Researcher: The target is a pentatricopeptide repeat-containing protein from Pentapetalae, possibly a single domain of it: MDDYIGKSEYRNDVIVNTSLIDMFAKCGSVDLAHMVFDRTPNKDVVMWSGMLVGYGLHGRGKEAIDLYHAMKQSGVPQNDVTFVGLLTACNYSSLVNKGWKLFHCMKDYGIEPRHQHYACVVDLLGRAGYLNQAYDFIMNMPIEPGVSV

The starting design is a 66-residue minibinder: SDIVEYFLELVDEADDNDELRFVLQELAQYRVSSSDKKRVFKRILSKTKDKRAMLSFMKEFIELFF

Modelled complex:
């Protein structure tokens, strides 16, 4: 794959390389995904968030957190997918306190938590044995009356 | 509301976790307020006796209602 797109015009293409990162993280090695990530200039939020998700799926929570700090230093604004990656990484790495803090920071960035974010936090808390905290978390969820029939 | 009281009665009459799960799934078929959904769910959790079942109900609640 990398040799196939070896021409300089496409080697640094953000859209092409974002797809390579997703493919390597899902079907290969997250380290290969990171190599593509490192070589790509002018990374956008999709590429940053995809790499975060890649680390999260492989249970590499500390690497995901380090990457998130680098993302913030880059000036690229974060989005809801960024936090899917971060919370997934915390969940699979058992970083309970970090995941909890990251979830509650979402509002500070103007990002509304969605189904995936709530599910990650409940799983994180529940597997750590904090069932009362998971219960309180569910009881404070914004559930709309028209969502179910 | 009358529908939430009906579901609370179903929870109170449930004999095991399978019946409690059925009540939760049936609740998802009705238009009820967010607070009423949580009220029935709270009652279900009060009857659940083990931590695995509680977590399973919590995850199912999110899937059904969010």

Where do they meet?

Modeller: The binder's third and fourth helices lie against target helices spanning H115 to N140 and the loop that follows. Residues numbered above 100 here are the target's, and the rest are the binder's. All structures and effects come from prediction, and none is confirmed by experiment.

Researcher: The starting design is our incumbent, the best so far. Its K42, in helix 3, rests on target Y135. What does K42→F do?

Modeller: The change is predicted to be severely damaging. No reliable binding arrangement emerges, so the cause is uncertain, but a rigid ring may be a poor substitute for a flexible, charged chain.

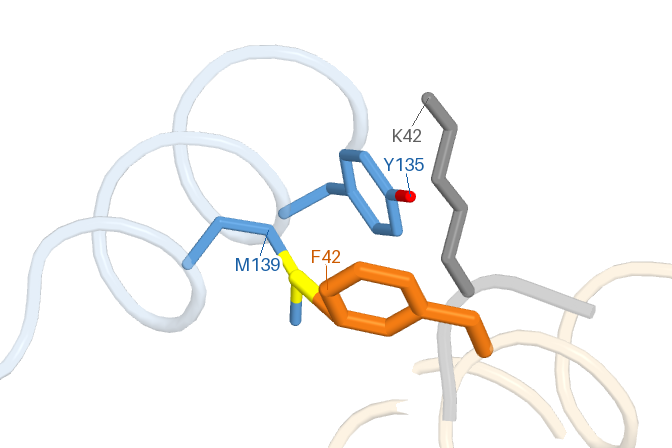
K42→F near target Y135 and M139, with the old side chain gray, the new one orange and target residues blue. These views use one predicted model apiece and draw its polar contacts as dashes; only those that persist from model to model count as bonds in the text.

Researcher: I62, in helix 4, touches V122 and M141. What about I62→V?

Modeller: That is predicted to be tolerated, and the incumbent stays. Valine keeps both contacts and adds A119, so this nonpolar patch apparently accepts either branched side chain.

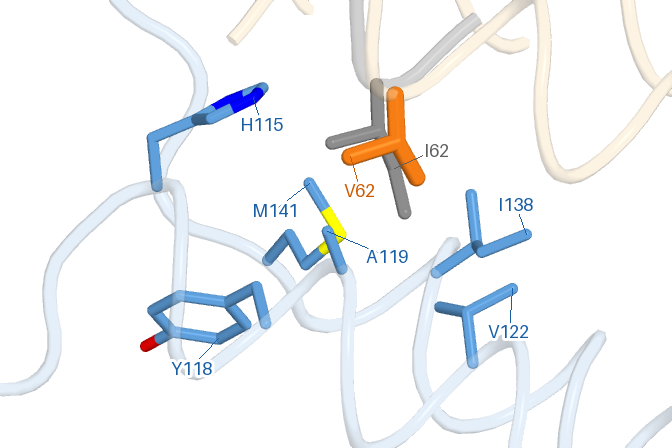
I62→V among target A119, V122, I138 and M141.

Researcher: S34, in helix 3, touches I143 and hydrogen-bonds to its backbone. And S34→T?

Modeller: The computed effect is neutral. Threonine still touches I143 but loses the hydrogen bond, which suggests the bond contributes little.

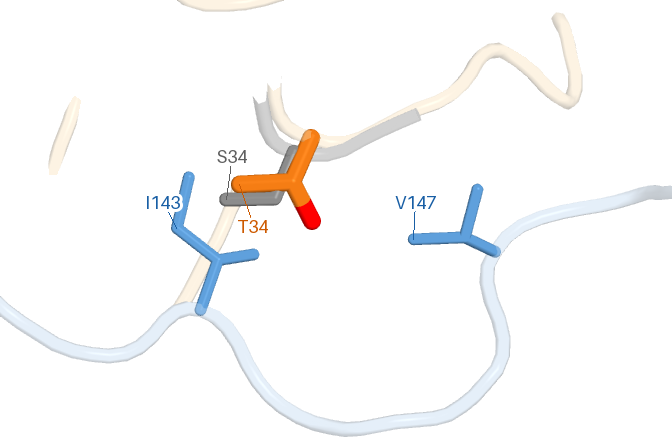
S34→T beside target I143 and V147.

Researcher: N17, in helix 2, has no lasting target contact. Does N17→D matter?

Modeller: It is predicted to be tolerated, with no gain. Aspartate also makes no steady contact, so its charge probably goes unfelt.

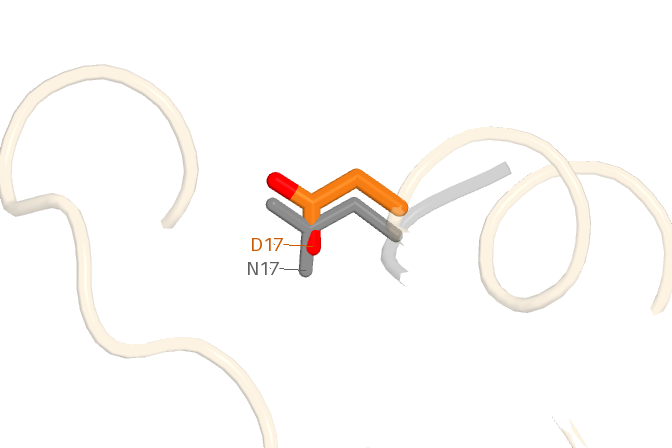
N17→D, with no target residue near enough to draw.

Researcher: L55, in helix 4, lies against V122 and G126. How does L55→K fare?

Modeller: It is computed to be unfavorable, leaving no dependable model of the complex. A charged group is probably costly to bury against that nonpolar surface.

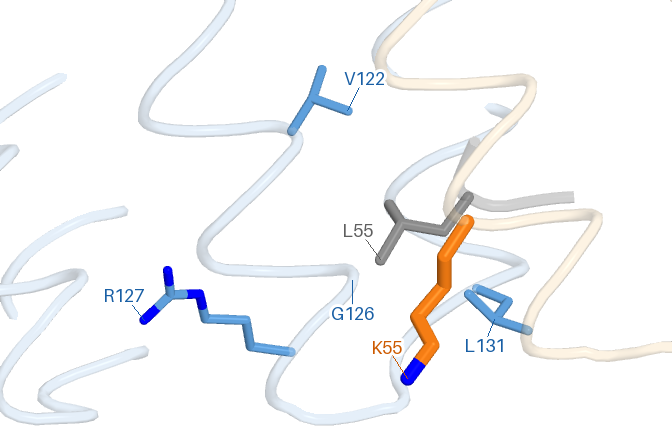
L55→K near target V122, G126, R127 and L131.

Researcher: F41, in helix 3, contacts I138 and M139. What follows from F41→L?

Modeller: Little changes: the variant is predicted to be tolerated but does not displace the incumbent. Leucine retains only M139, so the ring's reach to I138 seems dispensable.

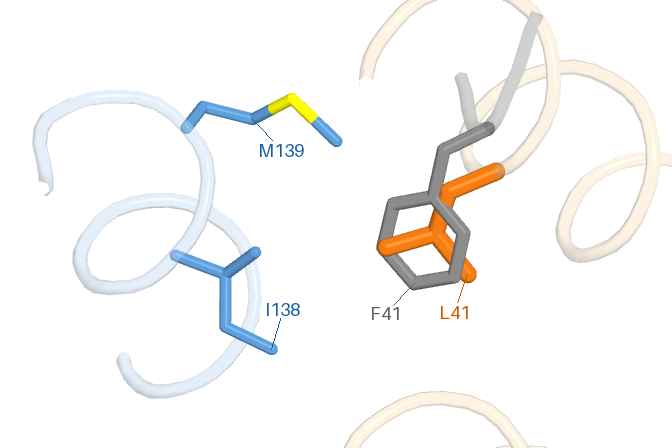
F41→L beside target I138 and M139.

Researcher: K38, in helix 3, hydrogen-bonds to the backbones of M139 and M141 and leans on M139 and I143. What about K38→N?

Modeller: This one is predicted to be damaging, and the binder finds no convincing placement. Asparagine can donate hydrogen bonds, but is probably too short to reach those backbone carbonyls.

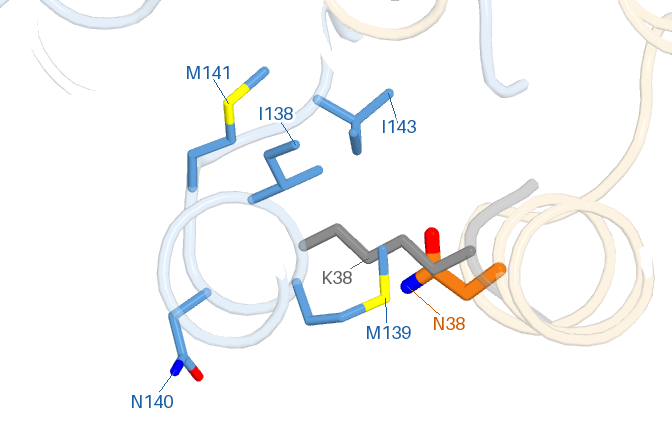
K38→N near target M139, M141 and I143.

Researcher: M58, in helix 4, sits against A134, Y135 and I138. And M58→V?

Modeller: That is computed to be strongly unfavorable, with no trustworthy complex to inspect. Valine likely falls short of the surface methionine covers, and its branching suits a helix less well.

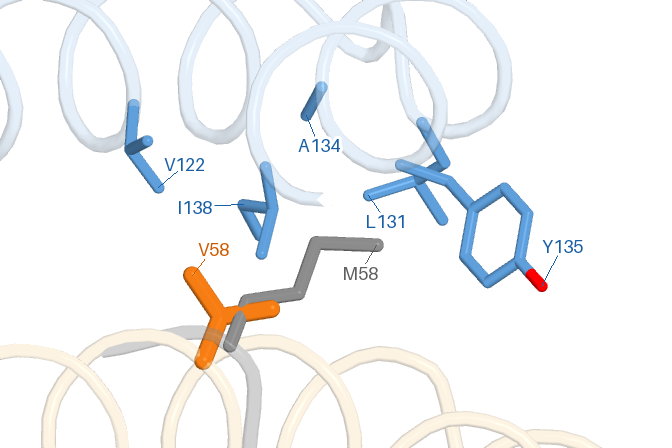
M58→V near target A134, Y135 and I138.

Researcher: Back at L55, over V122 and G126, what does L55→N give?

Modeller: Asparagine is predicted to be damaging, and the binder's placement becomes uncertain. With both a charged and a neutral polar residue faring poorly, the position seems to need hydrophobic character.

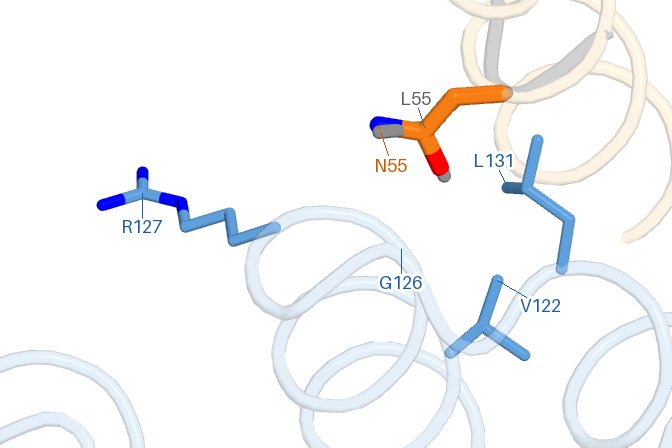
L55→N near target V122, G126, R127 and L131.

Researcher: Y30, in a loop, makes no consistent target contact. How about Y30→E?

Modeller: The variant is predicted to be tolerated, level with the incumbent. Glutamate gains no steady partner, which probably explains the indifference.

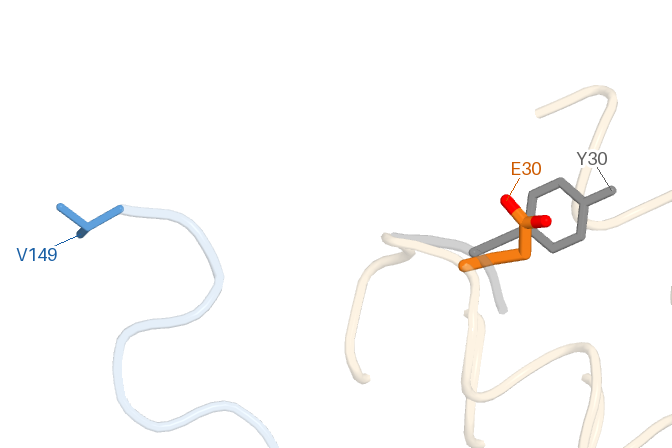
Y30→E near target V149.

Researcher: With L55 still on V122 and G126, what does L55→F do?

Modeller: It is computed to be favorable, and the variant becomes the incumbent. Phenylalanine spreads across D123, G126, R127 and L131, while binder K59 loses its salt bridge to D123. The broader ring, lying over side-chain-free G126, plausibly more than repays that loss.

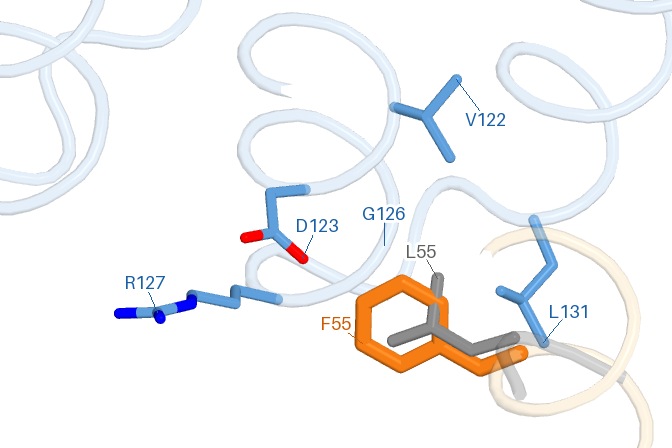
L55→F among target V122, D123, G126, R127 and L131.

Researcher: Loop residue R31 grazes G146, F41 contacts I138 and M139, and K59 now only brushes D123. What about R31→Y, F41→Q and K59→Y together?

Modeller: The combination is predicted to be highly damaging and yields no credible binding geometry. Polar glutamine may suit the nonpolar I138 and M139 poorly, but no single change can be blamed.

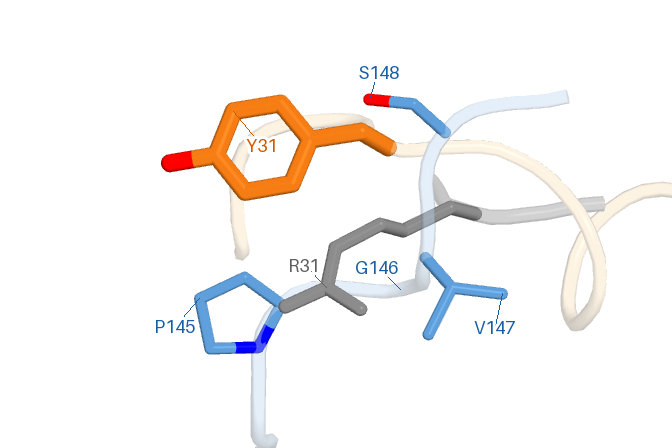
R31→Y, one of the three changes, near target P145, G146, V147 and S148.

Researcher: In the incumbent, M58 touches L131, A134, Y135 and I138. And M58→L?

Modeller: Leucine is computed to be unfavorable. It holds only Y135 and I138. Elsewhere F41 loses I138, I62 gains it, and S34 recovers its hydrogen bond to I143. Taken with valine, this suggests methionine's long, unbranched chain fits where shorter, branched ones cannot.

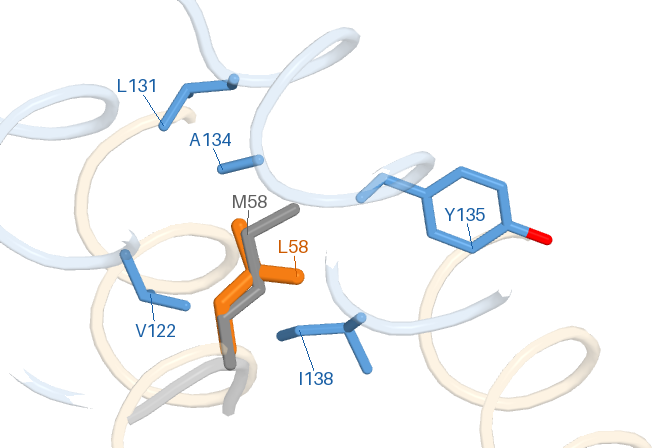
M58→L among target L131, A134, Y135 and I138.

Researcher: S34 touches I143, F41 touches I138 and M139, and I62 touches A119, V122 and M141. What do S34→G, F41→L and I62→V do together?

Modeller: The set is predicted to be advantageous, and all three enter the incumbent. G34 hardly meets I143, L41 keeps M139, and V62 adds I138 to isoleucine's contacts. Smaller side chains may let the helices settle better. F41→L and I62→V were each neutral in the starting design, but S34→G is untested alone, so the credit stays with the group.

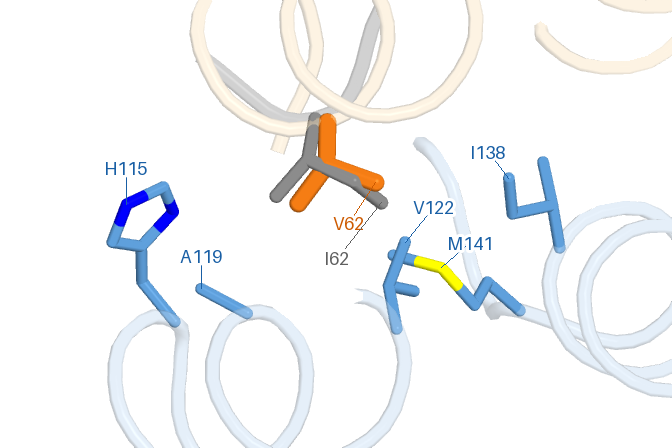
I62→V, one of the three changes, among target A119, V122, I138 and M141.

Researcher: F66, at the binder's C-terminus, contacts H115, Y118, M141, P142 and I143. What happens with F66→M?

Modeller: The change is computed to be favorable and is carried forward. Methionine keeps only Y118, M141 and P142, so the contacts do not explain the gain. A flexible chain may simply fit more comfortably.

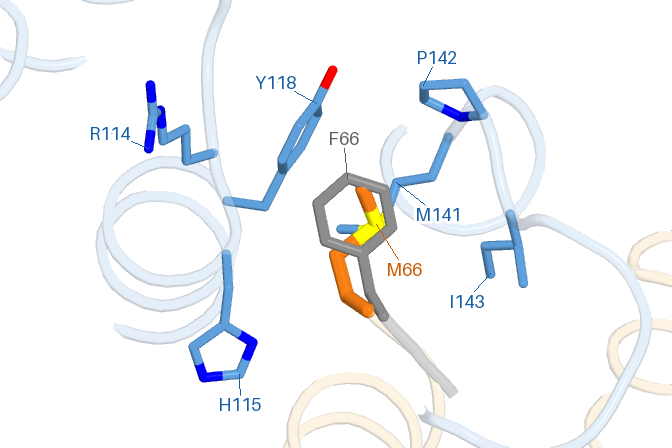
F66→M near target H115, Y118, M141, P142 and I143.

Researcher: K38 still bonds to the M139 and M141 backbones and touches M139 and I143. How does K38→I fare?

Modeller: Isoleucine is predicted to be very damaging, with no well-defined complex. Its side chain cannot hydrogen-bond, and alongside the asparagine result, this points to a need for both reach and a donor at the tip.

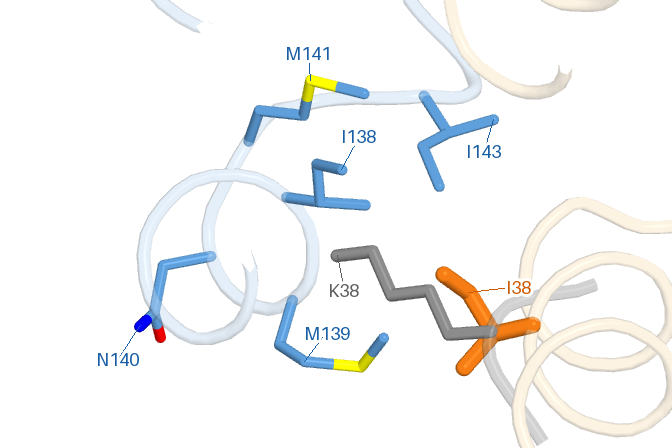
K38→I near target M139, M141 and I143.

Researcher: A28, in helix 2, skims V147. K37, in helix 3, hydrogen-bonds to the E144 and G146 backbones, and M58 covers L131, A134, Y135 and I138. What about A28→I, K37→R and M58→V together?

Modeller: They are computed to be strongly unfavorable, and no reliable arrangement appears. M58→V was very costly alone and could account for this, so the other two changes cannot be judged.

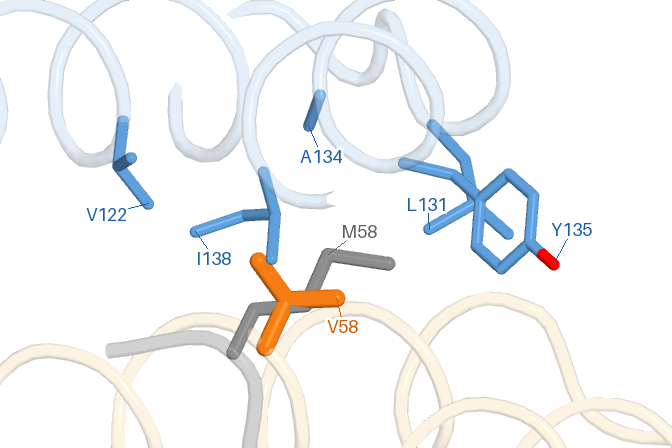
M58→V, one of the three changes, near target L131, A134, Y135 and I138.

Researcher: K42 now makes only glancing contact with Y135 and M139. And K42→I?

Modeller: That is predicted to be severely damaging. Isoleucine does settle against both residues, but L41 loses M139, F55 trades D123 and R127 for G129 and Y130, and M54 gains L131. The binder seems to shift. Since phenylalanine also fared badly, lysine's charge or flexibility may matter more than its contacts show.

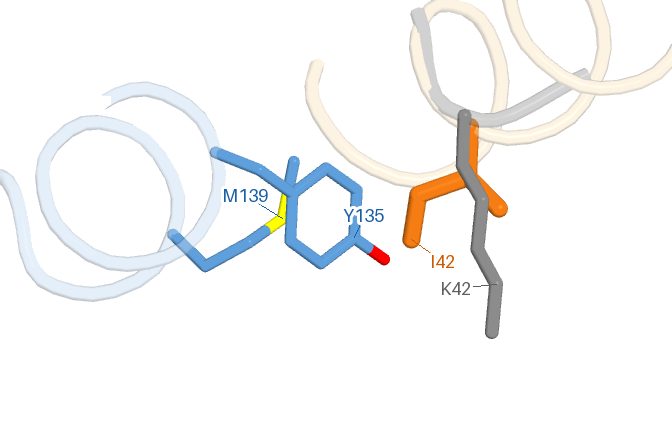
K42→I beside target Y135 and M139.

Researcher: Which design is best overall?

Modeller: The incumbent carrying S34→G, F41→L, L55→F, I62→V and F66→M. It is computed to be far more favorable than the start, with a confidently predicted interface: SDIVEYFLELVDEADDNDELRFVLQELAQYRVSGSDKKRVLKRILSKTKDKRAMFSFMKEFVELFM

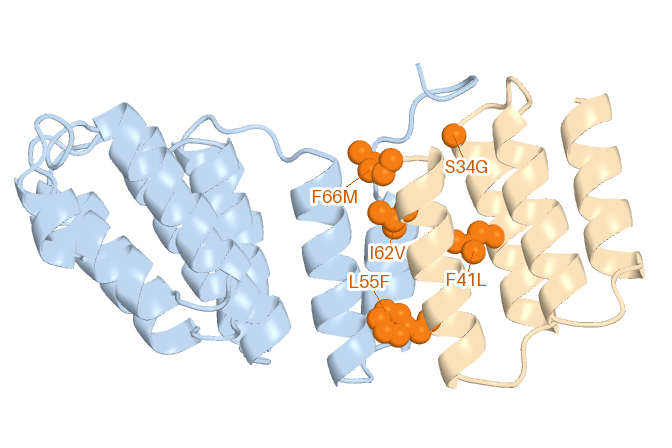
The final complex, with the target pale blue, the binder pale orange and side chains that differ from the start as orange spheres.

Researcher: What does this target want from a binder?

Modeller: The predictions favor a hydrophobic face on helix 4: phenylalanine at 55 over target G126 and L131, methionine at 58 against A134, Y135 and I138, and valine or isoleucine at 62 by V122 and M141. Just beyond, methionine is preferred to phenylalanine at 66. Binder L45, K51 and F61 also contact the target, though their preferences are untested.

On helix 3, they favor lysine at 38, reaching the M139 and M141 backbones, and lysine at 42. K37 bonds to the target's loop but is never changed alone. Position 41 accepts leucine or phenylalanine, and 34 accepts small residues.

The choices to avoid, by these predictions, are polar or charged residues at 55, shorter branched ones at 58, short ones at 38 and hydrophobic ones at 42, even where they add contacts.